# Side-chain preferences of a minibinder against an ACT domain-containing protein

A histidine, the only aromatic residue of the binding site, lay in a loop of the target, an ACT domain-containing protein from Lactobacillaceae. From there the site extended over a helix, a strand and a further loop. A 64-residue minibinder met this surface mainly through its first helix and second strand.

Target sequence: MNNYYVVDKSLLPESFSRVIEARKLLSTGKVKNVSEAVKKVGISRASYYKYKDFVYESENNKQRKAVISFLLNHRSGILSEVLNGISKTNANILTINQNIPINNMANVVISLDINNMNISVNEMMNRIRQFKDTSKVRLITIE

Starting binder sequence: DLRRIRSVRIEVRARVGEAADLAEEVQERLARATGAPWSLTITRRPGPGDRPPYTYVIEFRRAQ

Predicted complex (target, then binder):
């Protein structure tokens, strides 16, 4: 069994991504043969066979997620301001749940894809704490 | 008759801040029309490409 390295794909030839794509098309039945697969992805048949047994997509590519919660003083525009601030961190906002307000305070729970964040989750949470109308900012889970 | 409605669902293609602004506006109008508070949920659906603007599903539920 050969040992493999895990390498960021930006450091690899583009053709490696196309070999992986061609292999997926074949395995999922979207094309019927190698000729169709390589034509669709834009590589030669020779390149496909040269690399197909050596280049793999990492199985350990975890989708990193975080779930945060905070209390929000329920006023016009504050939720939008917080979400825009989160978007600037390059986190992908998946779900926002704002519960029924009680005494003008609403619990907000946000789920995030954090794979591409440009700052730490802690720094993002500190930015959320800087809003005048937020409190009790908590990290519920991080994976 | 809005007073009988217990949930509302809308979809919008927008930036997340715009979706939130719309959600808050609709929530306020529902509260005024029904005399009851409403919760909201905003869920992102993939749109064309992996970039904003995205499609958001906004769901509103009336307090029990």
């Amino acid at each position: 069994m050969n040992n493999y390295y895990v390498v960021d794909k930006s450091l690899l030839p583009e053709s490696f991504s196309r070999v992986i794509e061609a292999r997926k098309l074949l395995s999922t039945g979207k094309v019927k043969n190698v000729s169709e697969a390589v034509k669709k992805v834009g590589i030669s048949r020779a390149s496909y066979y040269k690399y197909k047994d050596f280049v793999y997509e990492s199985e350990n590519n975890k989708q990193r997620k975080a779930v945060i919660s905070f209390l929000l003083n329920h006023r016009s525009g504050i939720l939008s301001e917080v979400l825009n601030g989160i978007s600037k961190t390059n986190a992908n906002i998946l779900t926002i749940n704002q519960n029924i307000p009680i005494n003008n305070m609403a619990n907000v729970v946000i789920s995030l894809d954090i794979n591409n964040m440009n700052i730490s989750v802690n720094e993002m949470m500190n930015r959320i704490r800087q809003f005048k109308d937020t409190s009790k900012v908590r990290l519920i889970t991080i994976e | 008759d809005l007073r009988r409605i217990r949930s509302v669902r809308i979809e919008v293609r927008a930036r997340v801040g715009e979706a939130a602004d719309l959600a808050e506006e609709v929530q306020e109008r529902l509260a005024r029309a029904t005399g009851a508070p409403w919760s909201l949920t905003i869920t992102r659906r993939p749109g064309p490409g992996d970039r904003p603007p995205y499609t958001y599903v906004i769901e509103f539920r009336r307090a029990q």

All structures and effects on binding described here came from calculation rather than experiment. Each step applied one or more swaps to the best design so far, termed the reference. Swaps always concerned the binder, and residues numbered above 64 belonged to the target.

## The paired strands and a neighbouring loop

The first step, Ile42Gln, was predicted to be very harmful. In the binder's second strand, Ile42 had hydrogen-bonded to target Ile96 backbone to backbone while also packing against it. The variant could not be placed reliably on the target. Since glutamine retains the same backbone groups, the likely cause was a polar amide replacing a hydrophobic contact.

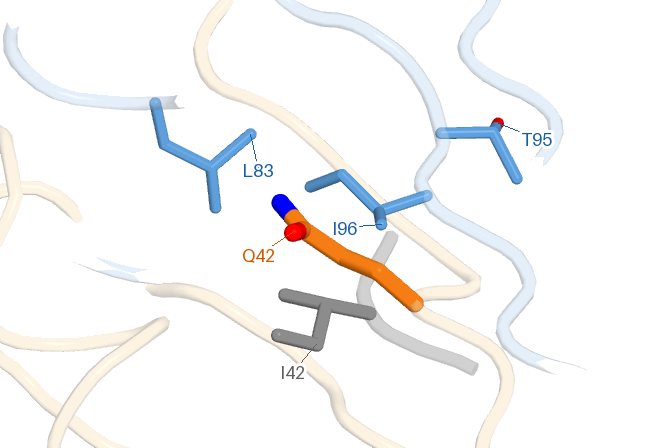
Ile42Gln overlaid on the reference pose, with the old side chain in gray, the new in orange, and target Leu83, Thr95 and Ile96 in blue. The close-ups each come from a single predicted structure, whose polar contacts are dashed; the text counts only contacts that most of the models share.

Pro37Met was predicted to be harmless but brought no gain. Proline and methionine both rested against target Ile100, suggesting that either nonpolar side chain could serve in this binder loop.

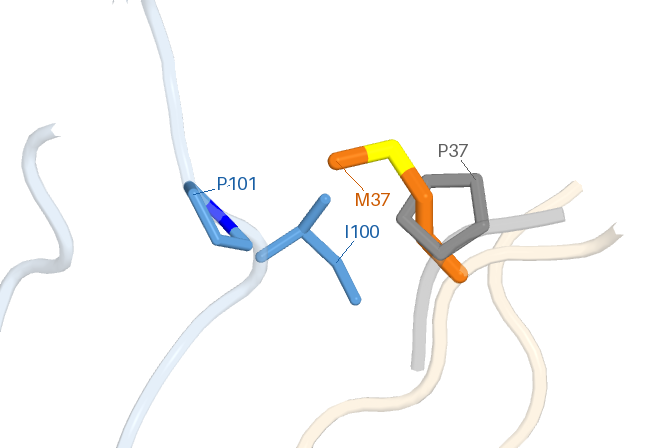
Pro37Met beside target Ile100 and Pro101.

The calculation strongly disfavored Leu40Ala + Thr43Glu. Binder Leu40 had packed against target Gln98 and paired with its backbone, whereas Thr43 only grazed Leu94 and Thr95. No dependable binding arrangement emerged. Lost leucine packing was a plausible cause, although the added charge could not be excluded.

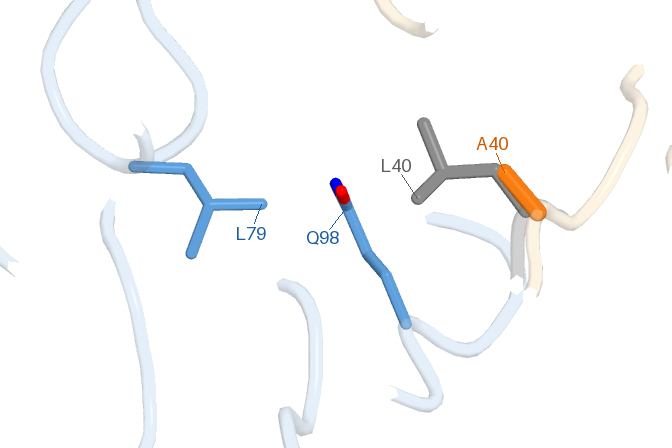
Leu40Ala with target Leu79 and Gln98.

## The helix facing target Ser80

Gly17His left predicted binding essentially unchanged. The backbone of binder Gly17 had hydrogen-bonded to target Ser80 and Asn84. Histidine kept the bond to Ser80 and lay against both residues, perhaps compensating for the bond it gave up.

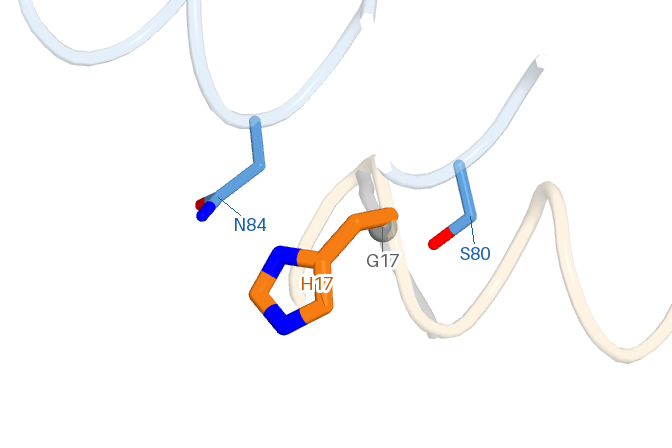
Gly17His next to target Ser80 and Asn84.

Asp21Glu + Tyr54Glu was likewise neutral in the calculation. Binder Glu21 lost the aspartate's hydrogen bond to target Ser80, and position 54, in the third strand, lost a marginal contact with Asn92. New packing of binder Glu24 against Gly77 and Leu79 may have offset these losses.

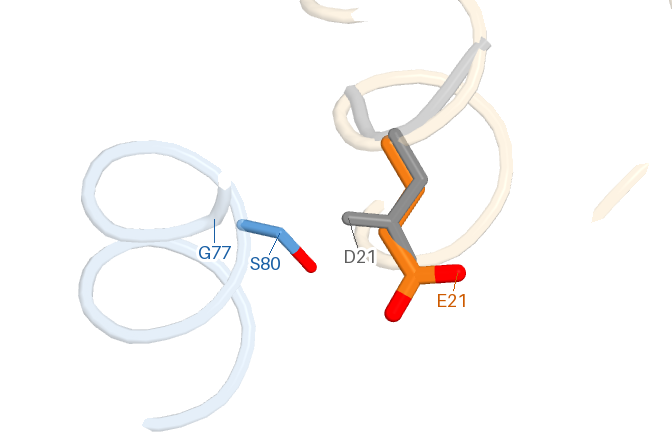
Asp21Glu with target Gly77 and Ser80.

## The binder's tail

Ala63Gly was expected to bind about as well as the reference. Binder Ala63 had leaned on target Ile100, which glycine scarcely reached, so the methyl group apparently contributed little.

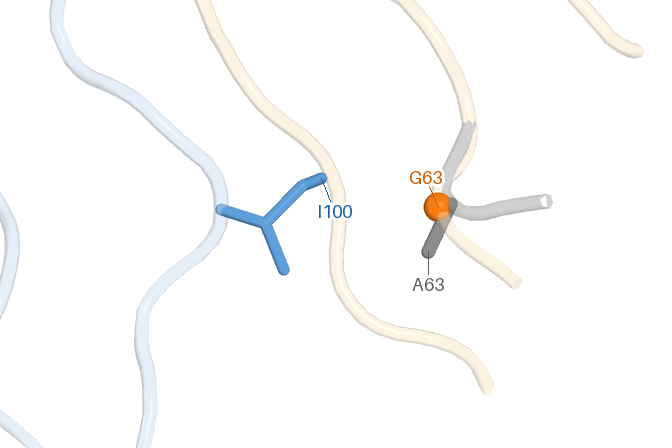
Ala63Gly near target Ile100.

Ala63Leu was predicted to weaken binding. Leucine still contacted target Ile100, but binder Ser39 no longer did. As glycine had been tolerated, the trouble probably lay in extra bulk crowding the neighbouring strand.

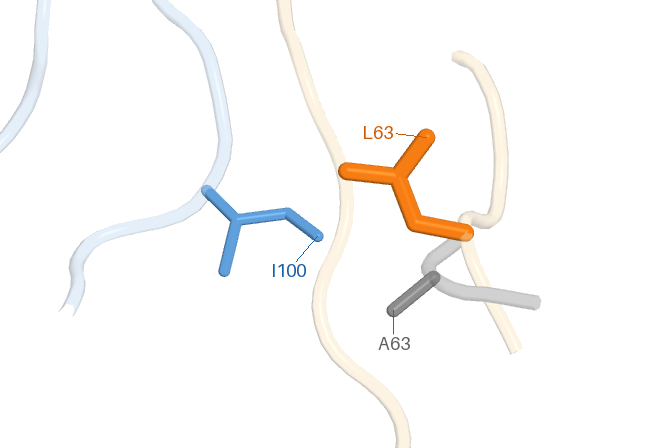
Ala63Leu beside target Ile100.

## Along the target helix

Gly17Glu was neither favored nor disfavored, leaving the starting design as the reference. Binder Glu17 retained the backbone hydrogen bond to target Ser80 and packed against Asn84. Together with the histidine result, this suggested that side-chain identity mattered little here.

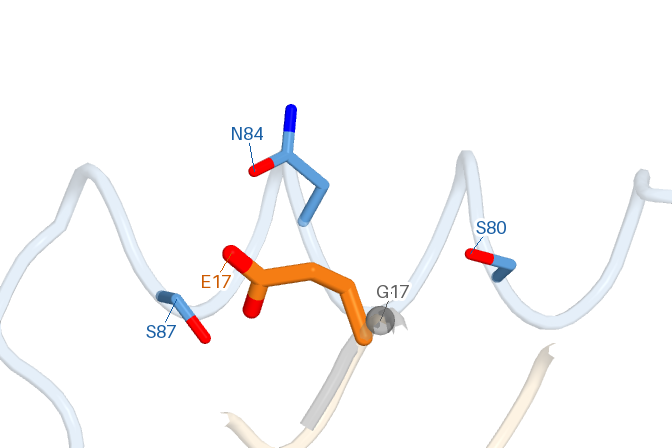
Gly17Glu with target Ser80, Asn84 and Ser87.

Leu40Phe was predicted to strengthen binding greatly and became the new reference. Phenylalanine preserved the packing and backbone pairing with target Gln98 and also reached Leu79. The larger ring seemed to bridge the target's strand and helix, covering enough hydrophobic surface to outweigh a lost hydrogen bond between binder Asp21 and Ser80.

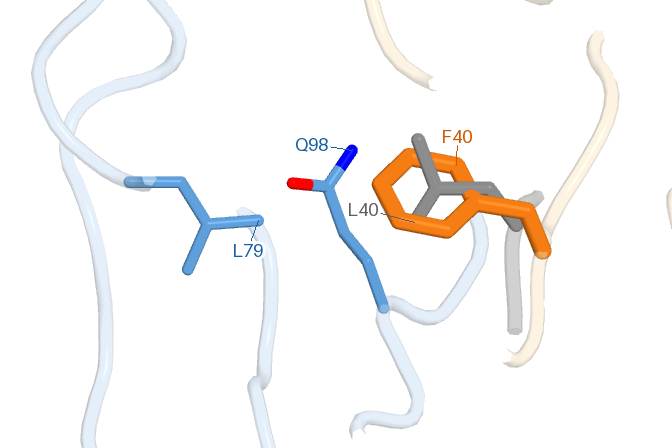
Leu40Phe with target Leu79 and Gln98.

Glu24Asp + Phe40Thr was expected to be a far weaker binder. In the binder helix, Glu24 had hydrogen-bonded to the backbone of target Gly77, while Phe40 met Leu79 and Gln98. The variant's placement was uncertain. Both side chains had become shorter, and either might have fallen short of its partners.

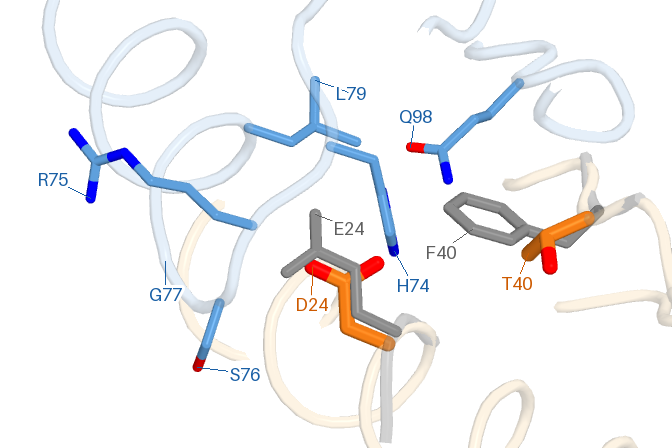
Glu24Asp + Phe40Thr among target His74, Arg75, Ser76, Gly77, Leu79 and Gln98.

## An outlying loop and the central strand

Asp50Lys was predicted to be highly harmful. Neither residue made a persistent target contact from this binder loop, so the contacts did not explain the cost of reversing the charge.

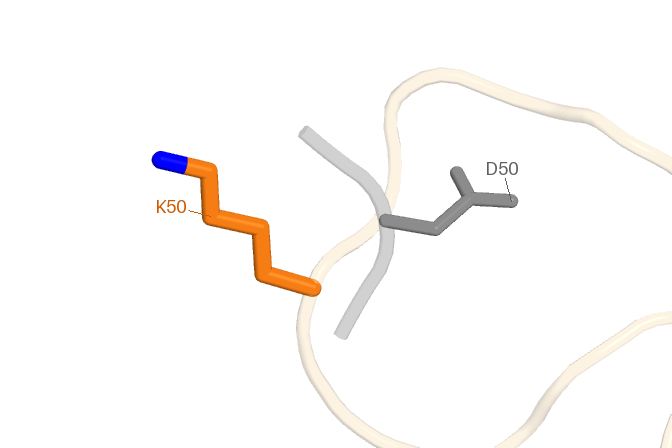
Asp50Lys, with no target residue near enough to be drawn.

Phe40Met + Ile42Leu was heavily disfavored by the calculation. Binder Met40 kept its backbone bond to target Gln98 but no longer packed against that residue or Leu79. Leu42 reproduced the contacts with Ile96, and binder Asp21 regained its bond to Ser80. This pattern pointed to the missing ring, though the two swaps were not tested separately.

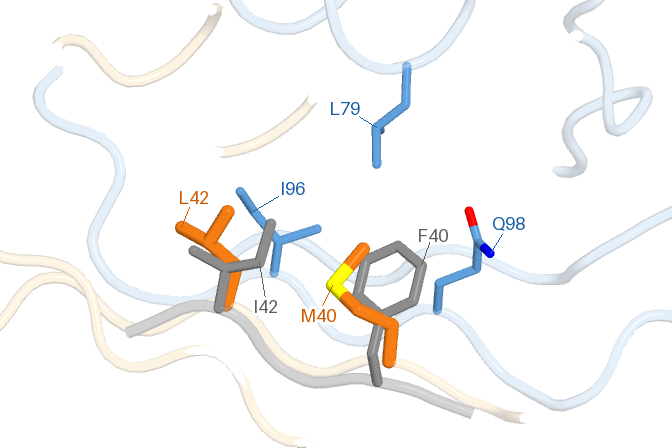
Phe40Met + Ile42Leu with target Leu79, Ile96 and Gln98.

## The binder helix and the target's histidine loop

Glu24Phe + Gly49Ser was predicted to be helpful, and both swaps joined Phe40 in the reference. Binder position 24 exchanged its hydrogen bond to target Gly77 for packing against His74, Arg75 and Ser76. Binder Glu28 gained a hydrogen bond to His74, while Ser39 lost its packing with Ile100. A flat ring lying along the target loop was the likelier source of the gain, since loop position 49 made no lasting target contact before or after, but neither swap was isolated.

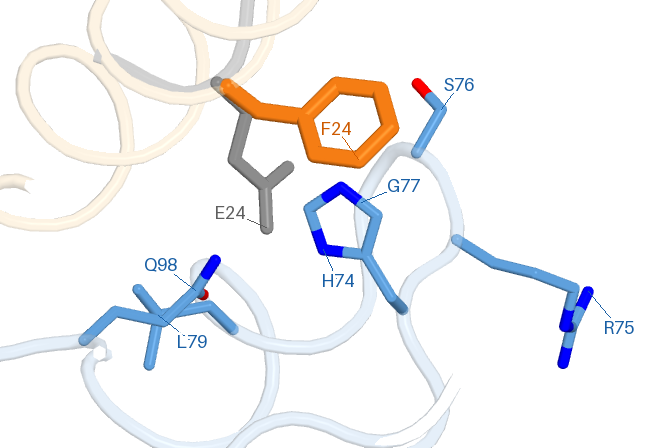
Glu24Phe beside target His74, Arg75, Ser76 and Gly77.

Phe24Tyr + Arg44Glu was predicted to weaken binding severely. Binder Phe24 had lain along the histidine loop, while Arg44, in the second strand, had hydrogen-bonded to target Asn92 and paired with the backbone of Leu94. With no trustworthy model of the new complex, the added hydroxyl and the reversed charge both remained possible causes.

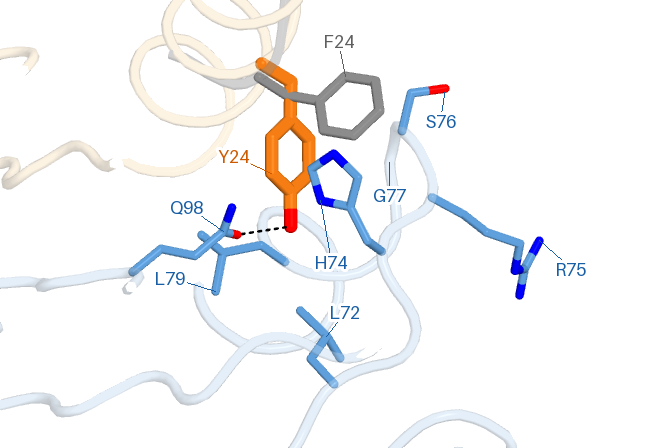
Phe24Tyr with target residues including Leu72, His74, Arg75 and Ser76.

Ala19Val made no appreciable difference to predicted binding and was not retained. Neither side chain steadily engaged the target from this helix position, consistent with that indifference.

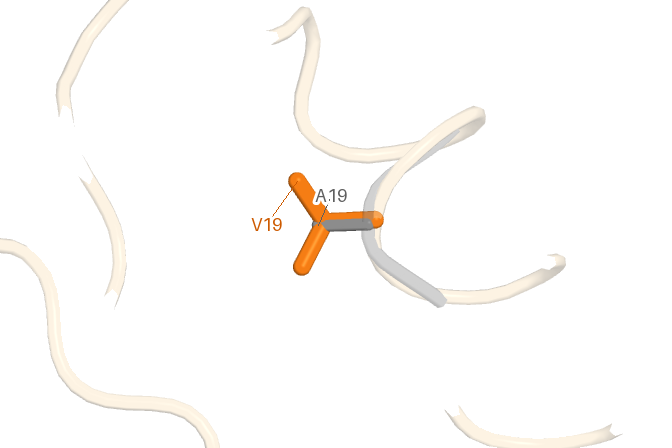
Ala19Val, with no target residue within drawing range.

## Across the helix and strand contacts

The calculation strongly disfavored Ala20Arg + Phe40Tyr. Binder Ala20 had nestled against target Leu79 and Ser80, and Phe40 against Leu79 and Gln98. The variant found no convincing orientation. A long, charged arginine might have crowded this region, or the tyrosine hydroxyl might have been buried without a partner.

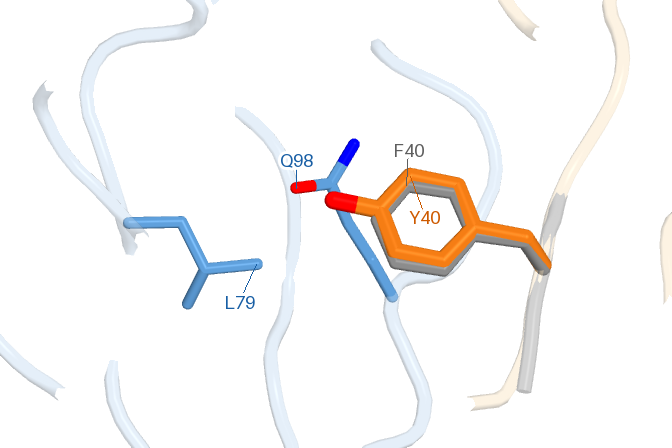
Phe40Tyr superimposed on the reference pose, with target Leu79 and Gln98.

Ser39Ala + Ile42Lys was expected to be a much weaker binder. Binder Ser39 had contacted target Asn99, and Ile42 had paired with and packed against Ile96; the new contacts could not be established. The result echoed Ile42Gln and fitted a need for hydrophobicity at position 42, although Ser39Ala may have contributed.

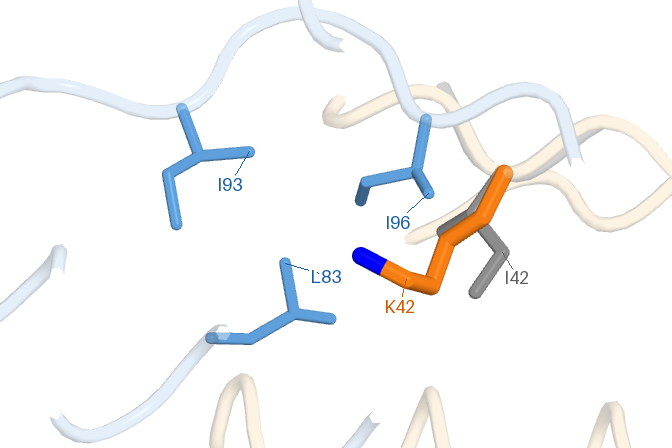
Ile42Lys overlaid on the reference pose, with target Leu83, Ile93 and Ile96.

Gln27Leu + Arg44Asp was predicted to be harmful. In the binder helix, Gln27 had hydrogen-bonded to target His74 and Gln98, which leucine merely brushed. Binder Asp44 kept the backbone pairing with Leu94 and packed against it, but lost the bond to Asn92. Missing polar contacts at either position could have accounted for the decline.

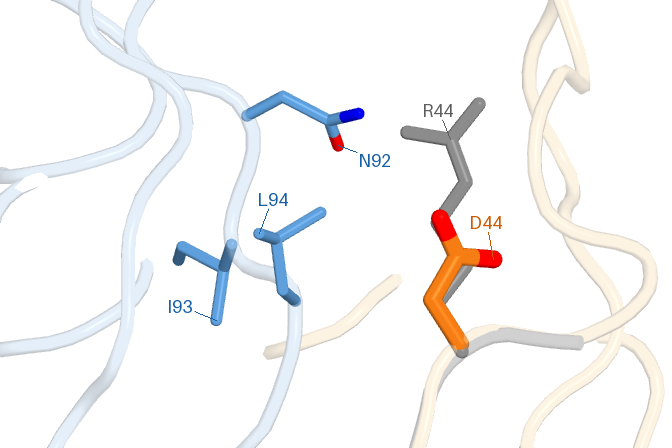
Arg44Asp beside target Asn92, Ile93 and Leu94.

## The interface as a whole

The best design carried Glu24Phe + Leu40Phe + Gly49Ser. Its interface was modelled with confidence, and it was expected to be a far stronger binder than the starting design.

Final binder sequence: DLRRIRSVRIEVRARVGEAADLAFEVQERLARATGAPWSFTITRRPGPSDRPPYTYVIEFRRAQ

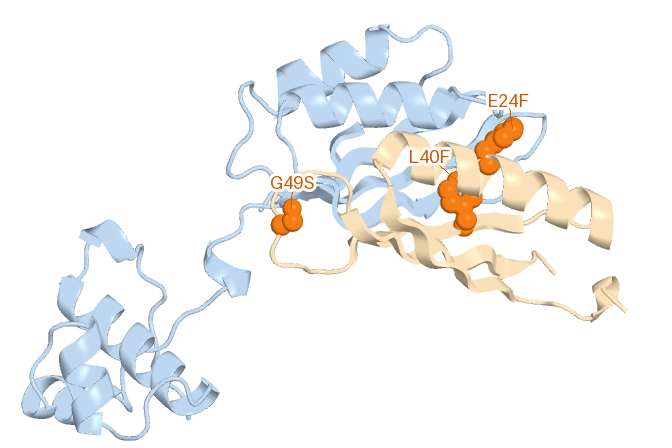
The final complex, with the target in pale blue, the binder in pale orange and the side chains changed from the start as orange spheres.

The predictions favored a binder strand whose positions 40, 42 and 44 paired with the backbones of target Gln98, Ile96 and Leu94. The clearest side-chain preferences were for phenylalanine at 40, reaching target Leu79, and for hydrophobic isoleucine at 42. Evidence from paired swaps, and therefore less certain, supported phenylalanine at binder position 24 along the histidine loop, a small residue at 20, glutamine at 27 for target His74 and Gln98, and arginine at 44 for target Asn92.

Binder positions 17, 19 and 37 tolerated the alternatives tried. The calculations argued against a polar or charged residue at 42, a bulky leucine at 63 and, for reasons the contacts left open, lysine at 50. They also disfavored every combination that placed an acid at 44, or alanine, threonine, methionine or tyrosine at 40.